Fifteen mutants of a minibinder for the archaeal endonuclease Nob1

The target is Endoribonuclease Nob1 from Euryarchaeota, an enzyme family known for trimming ribosomal RNA as the small ribosomal subunit matures. The sequence used here may be only part of the protein. The binder is a 93-residue minibinder built mainly from helices. Everything below, structures and gains or losses in binding alike, was computed by a model; none of it was measured.

Target sequence: MTLVLDASAFFAEIPLDGPIATTPSVVAELSDTHAKCRFEVLSAAGLRVREPREEDLSRVDAAALRTGDAGVLSGTDRDILALALELSAVLVTDDFAVQNVAHRLGIETRSIRQRPARPIRWRYRCSGCGRYWKEPGDCPICGAPIKRKLK

Starting binder sequence: MRMIIKAFKVLLRYLEGELGRELVELVYKEAALLLKGIGVKDFKSKSDYEKLQKLFLKYTDSYKAYMKDKSDKNFENVVDSFREFVEYLKRFQ

Computed backbone of the complex, before any changes:
Amino acid sequence: MTLVLDASAFFAEIPLDGPIATTPSVVAELSDTHAKCRFEVLSAAGLRVREPREEDLSRVDAAALRTGDAGVLSGTDRDILALALELSAVLVTDDFAVQNVAHRLGIETRSIRQRPARPIRWRYRCSGCGRYWKEPGDCPICGAPIKRKLK
Amino acid sequence: MRMIIKAFKVLLRYLEGELGRELVELVYKEAALLLKGIGVKDFKSKSDYEKLQKLFLKYTDSYKAYMKDKSDKNFENVVDSFREFVEYLKRFQ
Repeated sequence: MTLVLDASAFFAEIPLDGPIATTPSVVAELSDTHAKCRFEVLSAAGLRVREPREEDLSRVDAAALRTGDAGVLSGTDRDILALALELSAVLVTDDFAVQNVAHRLGIETRSIRQRPARPIRWRYRCSGCGRYWKEPGDCPICGAPIKRKLK
Repeated sequence: MRMIIKAFKVLLRYLEGELGRELVELVYKEAALLLKGIGVKDFKSKSDYEKLQKLFLKYTDSYKAYMKDKSDKNFENVVDSFREFVEYLKRFQ
């Protein structure tokens, strides 16, 4: 079973079993030395870097419109979703918008097993439970207001 | 085993590079993860595997010493012990 990695997987100290893949757009986001080192180690161990197909990107775009996440998906997010479709892969991500679109597409997601060593970029945090969300509003878990949060 | 050895060689290159001191903890943690992919079954004899383990423990001790005292000597010991480990492992490519 193939795993497709988003950028946050390169900051986490997690075991990656089986075949692994990512996209050139993810690689382009790896700016610090830690992430670059991990990328080179994984490349030596067989990580593939592969452009997604246009037909799969079109399916991702349609699904993102249906979930309401099209406005918050980055080009990189589109790419890893499309690659996961092509490879019938498990997508490794903690990004909620990516997870929403993946589930609409029938893509299995796997969370990074612990809180990221480096916080993912969220604009909003629940004032009650501390969970991060892409939009303001009432927390679906605990009901407290979700407030804008600096990263 | 061939891909694991390539990965260890990448780690050694980073440790030997100009940013090596900044990467000591990263390299050790990645090396420890890679080591989990190596077992006694990868060797013709148990003694070859046990020597690999001894070399990694020597590297681990050097790492711990450097993390307590980040002197140039302790850094050199980290690099030398990791290099020794990697050079031994390369014999089994």

The target site centers on a helical surface running from T33 to A45. It mixes small or greasy residues (C37, V41, A44, A45) with polar and charged ones (T33, H34, K36, R38, E40). Around it lie the loop residues E13, I14, P15, G46, I120, W122 and L150, and R148 on a strand. A partner must therefore offer both greasy and polar side chains, each in the right place. The model could not place the starting binder on the target with confidence, so its contacts could not be read. It served as the first lead, and every mutant was compared with the current lead.

1. The first mutant carried Y14L + L26V, one change in helix 1 and one in helix 2. In this variant, the interaction with the target was predicted to be weakened, so the current lead stayed. Y14L swaps an aromatic ring with a hydroxyl for a purely greasy side chain, while L26V only trims a greasy one. Neither the old nor the new residues had a reliable placement, so the contacts cannot explain the result.

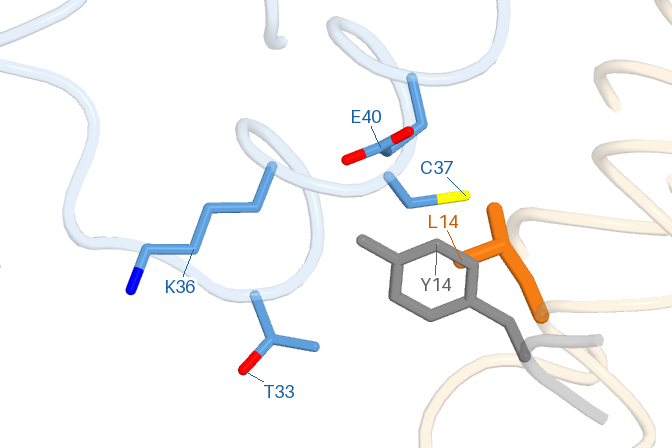
Close-up of Y14L with target residues T33, K36, C37 and E40; the old side chain is gray, the new one orange and the target's residues blue. In every panel, a dashed line is a polar contact in that particular model; the description keeps to bonds found in a majority of the models.

2. The second mutant carried A7Y + E30F, in helices 1 and 2. If both changes were made, binding to the target would probably be compromised, according to the model, and the lead was kept. Both put in a large aromatic ring, replacing a tiny side chain at 7 and a negatively charged one at 30. The model had no dependable pose before or after, so it is unclear which change did the harm, or how.

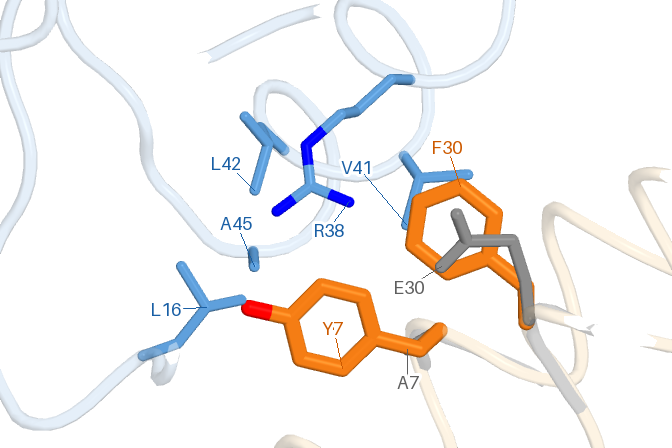
Close-up of A7Y + E30F with target residues L16, R38, V41, L42 and A45, the old binder laid onto the new pose.

3. The third mutant carried V10T alone, in helix 1. Given this change, the binder was expected to bind the target worse, and the lead did not move. Threonine is close to valine in size but brings a hydroxyl, so the swap mostly costs greasiness. That may matter here, but with no trustworthy contacts on either side of the change, it remains a guess.

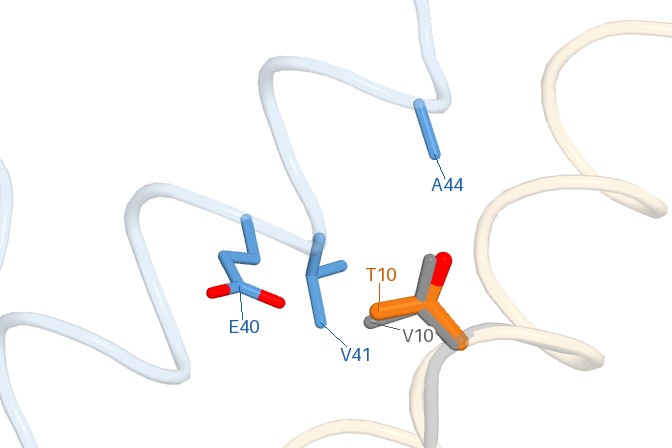
Close-up of V10T with target residues E40, V41 and A44, the old binder laid onto the new pose.

4. The fourth mutant carried L19E + L23M, in the loop after helix 1 and in helix 2. For this binder, the pair was predicted to help binding, and the mutant became the current lead. The old leucines had no readable contacts. In the new model, E19 hydrogen-bonded to the target's T33 and rested against it, while M23 packed against T33 and C37. A polar side chain at 19 probably suits threonine's hydroxyl better than leucine could. The two changes came together, so neither can claim the gain.

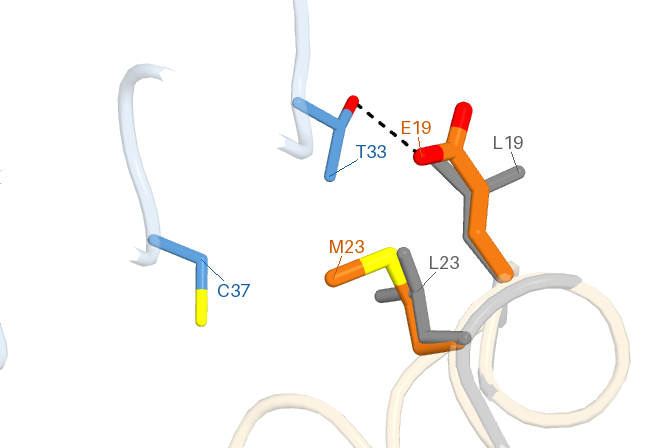
Close-up of L19E + L23M with target residues T33 and C37, the old binder laid onto the new pose.

5. The fifth mutant carried L26Q, in helix 2. In this variant, the interaction with the target was predicted to be strengthened, and the mutant took over as the current lead. L26 had packed against H34 and C37. Q26 gave up the C37 contact but stayed against H34 and hydrogen-bonded to it, including to its backbone. Leucine's side chain cannot form hydrogen bonds, which probably explains the gain, since this was the only change.

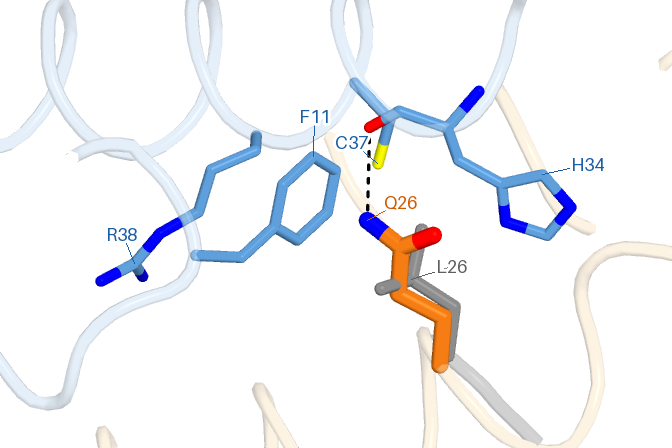
Close-up of L26Q with target residues F11, H34, C37 and R38.

6. The sixth mutant carried L11K + Q26K, in helices 1 and 2. If these were made, binding to the target would probably be compromised, the model suggested, and the lead stayed. L11 had packed against V41, and Q26 had held H34 by packing and hydrogen bonds. Neither lysine kept a lasting contact, and the binder settled into a different pose. A charged side chain is likely a poor partner for greasy V41, though the pair does not show which lysine did more damage.

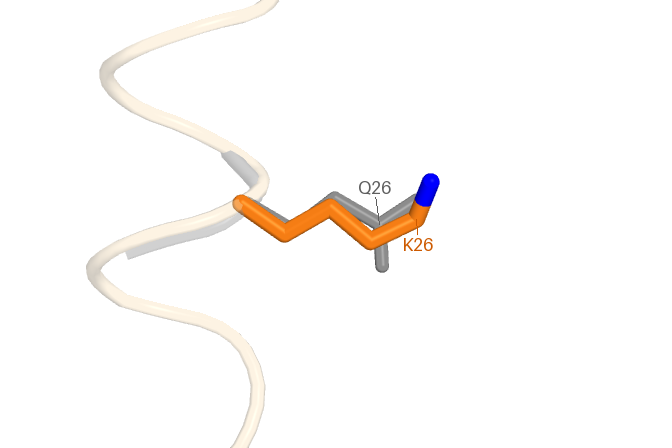
Close-up of Q26K, the old binder laid onto the new pose, with no target residue close enough to be drawn.

7. The seventh mutant carried E25D + E30Q, both in helix 2. Given both, the binder was predicted to bind the target better, and it became the current lead. Residue 25 touched nothing on the target before or after. E30 had formed a salt bridge with R38; Q30 hydrogen-bonded to R38 instead and also packed against E13 and V41. Losing the negative charge probably made it easier to sit beside acidic E13. The pose shifted too, bringing Q26 against E13 and C37 and K29 against E13. E30Q looks the likelier contributor, but the two were not separated.

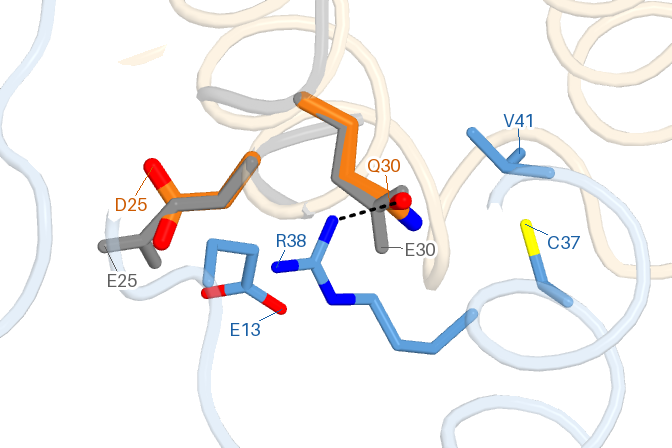
Close-up of E25D + E30Q with target residues E13, C37, R38 and V41, the old binder laid onto the new pose.

8. The eighth mutant carried E22D + Y59F, in helices 2 and 3. For this binder, the pair was predicted to be roughly neutral for binding, so the lead was retained. E22 had only grazed H34, whereas D22 hydrogen-bonded to H34 through its own backbone. Residue 59 had no steady contact with the target as tyrosine or as phenylalanine. The extra hydrogen bond brought no predicted benefit, and the contacts do not say why.

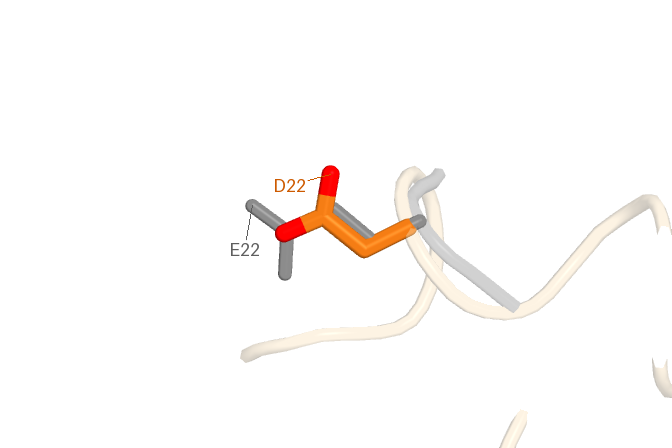
Close-up of E22D, with no target residue close enough to be drawn.

9. The ninth mutant carried M3R + E18P, near the start of helix 1 and in the loop that follows it. In this variant, the interaction with the target was predicted to be largely preserved, and the lead stayed. M3 had packed against A45, and so did R3. Arginine's long side chain can apparently cover a small alanine about as well as methionine's. Residue 18 had no steady target contact in either form.

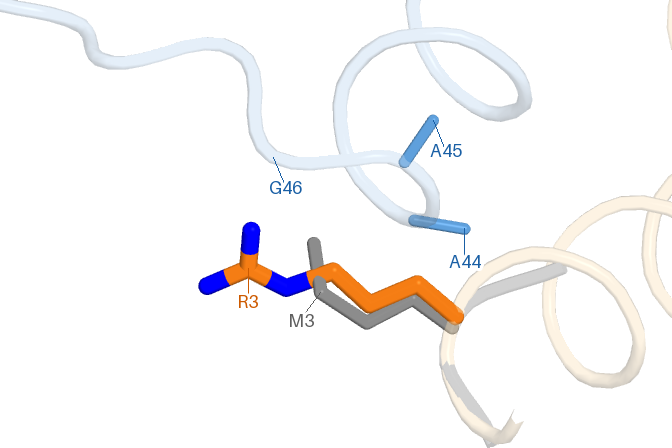
Close-up of M3R with target residues A44, A45 and G46.

10. The tenth mutant carried K29R + L57M, in helices 2 and 3. If these were made, binding to the target would probably be about the same, by the model's reckoning, and the lead was unchanged. K29 had packed against E13; R29 did too, and added a salt bridge. L57 had packed against W122, and M57 reached R148 as well. Q26 also gained a hydrogen bond to E13. These additions look favorable on paper, yet no clear gain was predicted, and the contacts leave that unexplained.

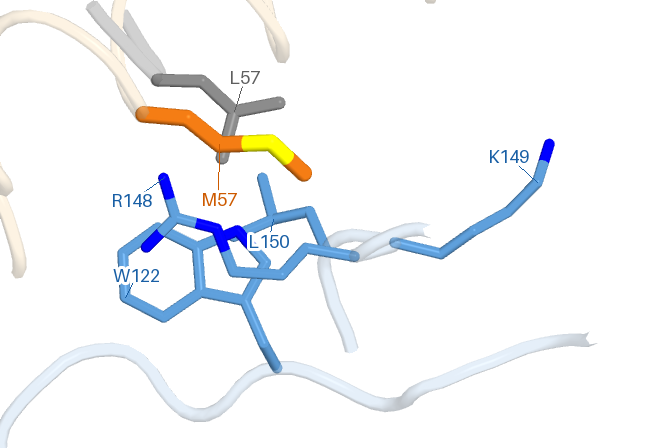
Close-up of L57M with target residues W122, R148, K149 and L150.

11. The eleventh mutant carried M3F + Q30W, in helices 1 and 2. Given both, the binder was expected to bind the target far worse, so the lead held. F3 still packed against A45, as M3 had. W30 kept R38 and V41 and added L42, but lost E13 and the hydrogen bond to R38. The pose shifted, and Q26 lost its contacts with E13 and C37 and its hydrogen bond to the backbone of H34. Tryptophan's bulk is a plausible cause, though M3F was present too.

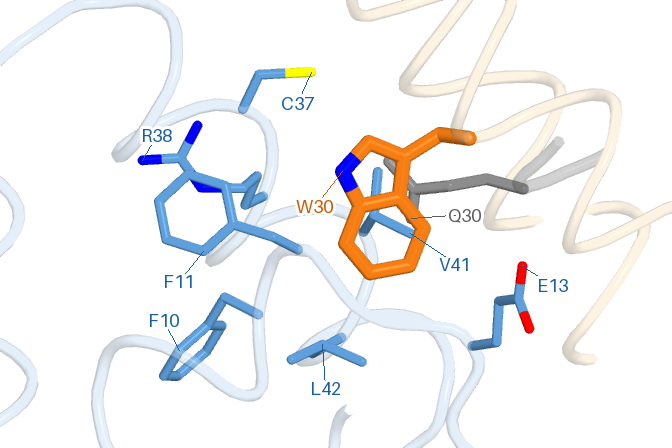
Close-up of Q30W with target residues F10, F11, E13, C37, R38, V41 and L42.

12. The twelfth mutant carried Q30L + L34F, both in helix 2. For this binder, the pair was predicted to hinder binding severely, and the lead remained. Q30 had held E13, R38 and V41; L30 only brushed R38. L34 had scarcely met V41, while F34 packed against V41 and A45. That new greasy contact did not make up for the losses, which included Q26's packing against E13 and C37 and L33's against P15. Leucine cannot replace glutamine's hydrogen bond to R38, a likely part of the trouble.

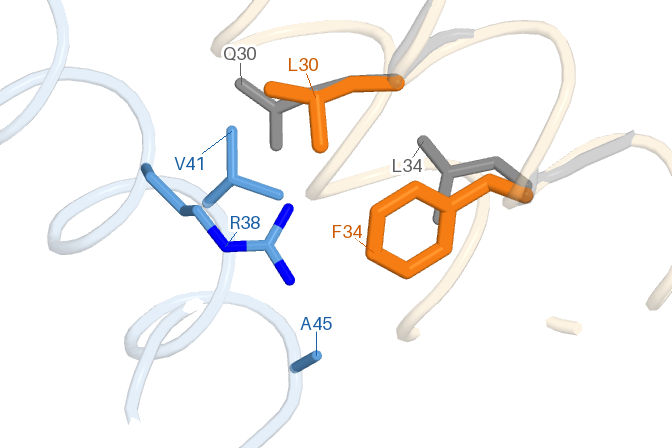
Close-up of Q30L + L34F with target residues R38, V41 and A45, the old binder laid onto the new pose.

13. The thirteenth mutant carried L11M + Y14R, both in helix 1. In this variant, the interaction with the target was predicted to be greatly weakened, and the lead stayed in place. L11 had packed against V41. Y14 had packed against T33, C37 and E40 and hydrogen-bonded to E40. Neither M11 nor R14 kept a steady contact, and the pose was a different one. Arginine's charge might seem to suit E40, but it lacks tyrosine's aromatic ring, which probably matters among these neighbors. The effect of L11M cannot be separated out.

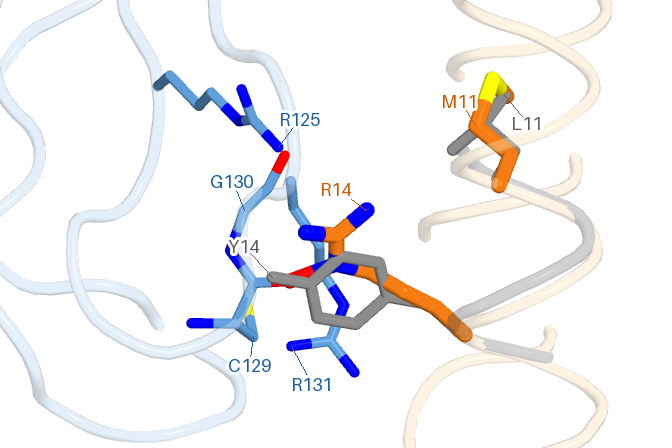
Close-up of L11M + Y14R with target residues R125, C129, G130 and R131, the old binder laid onto the new pose.

14. The fourteenth mutant carried Q30A alone, in helix 2. If it were made, binding to the target would probably be badly compromised, the model indicated, and the lead was kept. Q30's packing against E13, R38 and V41 and its hydrogen bond to R38 all vanished, since alanine is too short and has no polar group to offer. The pose shifted, and Q26 lost E13 and C37 while K29 lost E13. With only one change made, the predicted loss traces to residue 30.

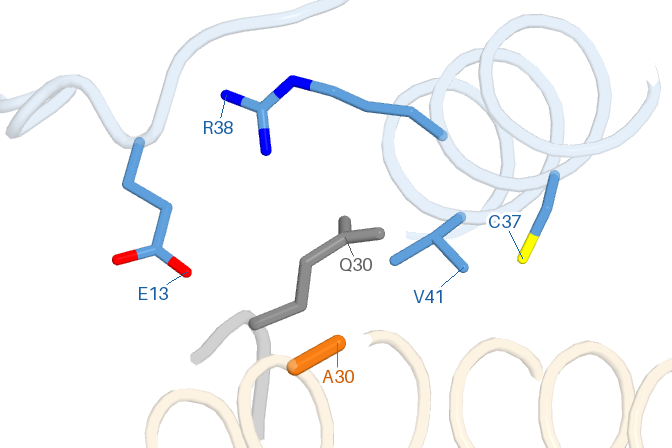
Close-up of Q30A with target residues E13, C37, R38 and V41.

15. The fifteenth mutant carried L11N alone, in helix 1. Given this change, the binder was predicted to bind the target far worse, so the lead stood. L11 had packed against V41; N11 made no steady contact, and the binder took up a different pose. A polar side chain is probably a poor match for greasy V41, and here no second change clouds the reading.

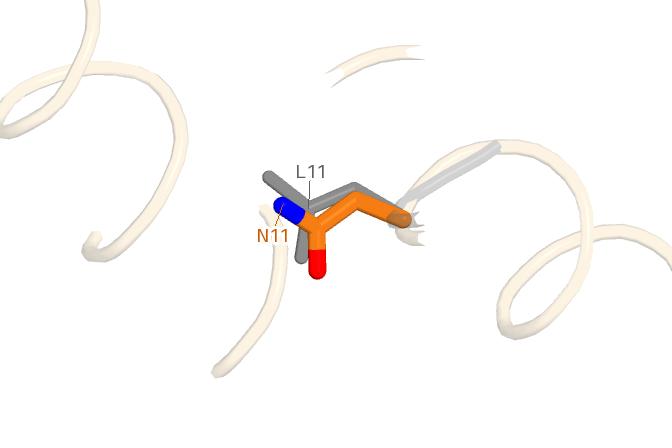
Close-up of L11N, the old binder laid onto the new pose, with no target residue close enough to be drawn.

The best design overall was therefore the seventh mutant, which carries L19E, L23M, L26Q, E25D and E30Q. It was predicted to bind far better than the starting binder, with a confidently modelled interface.

Final binder sequence: MRMIIKAFKVLLRYLEGEEGREMVDQVYKQAALLLKGIGVKDFKSKSDYEKLQKLFLKYTDSYKAYMKDKSDKNFENVVDSFREFVEYLKRFQ

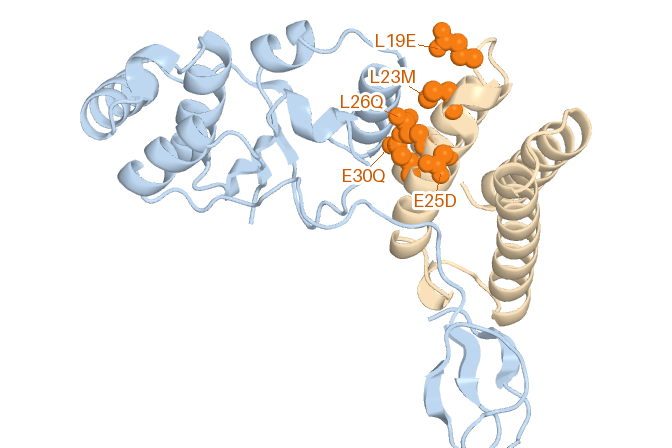
The whole final complex, with the target in pale blue, the binder in pale orange and the side chains that differ from the start as orange spheres.

What does this target want from a binder? The predictions favor a greasy helix 1 face with one well-placed aromatic. Position 11 should stay leucine against V41: asparagine alone was badly predicted, and lysine and methionine fared poorly in pairs. Position 14 favors tyrosine, beside T33, C37 and E40; leucine and arginine both sat in losing pairs. Valine at 10 packs against E40 and V41, and threonine looked worse there, though that test came before any reliable pose.

Helix 2 needs polar side chains that can also pack. Glutamine at 26 serves H34, E13 and C37 better than leucine did. Glutamine at 30 spans E13, R38 and V41; alanine alone was far worse, and pairs containing leucine or tryptophan were too. Glutamate at 19 and methionine at 23 suit T33 and C37, but they were tested only together.

At the edges, position 3 kept its A45 contact as methionine, arginine or phenylalanine, and arginine at 29 and methionine at 57 were tolerated together. Other contacts, such as the salt bridges from R13 to E40 and D61 to R148, and F56 against I120, are sensible to keep but were never tested. Above all, the predictions advise against putting polar or charged groups opposite V41, and against trading the glutamine at 30 for something shorter, greasier or bulkier. An added contact is no guarantee of a gain.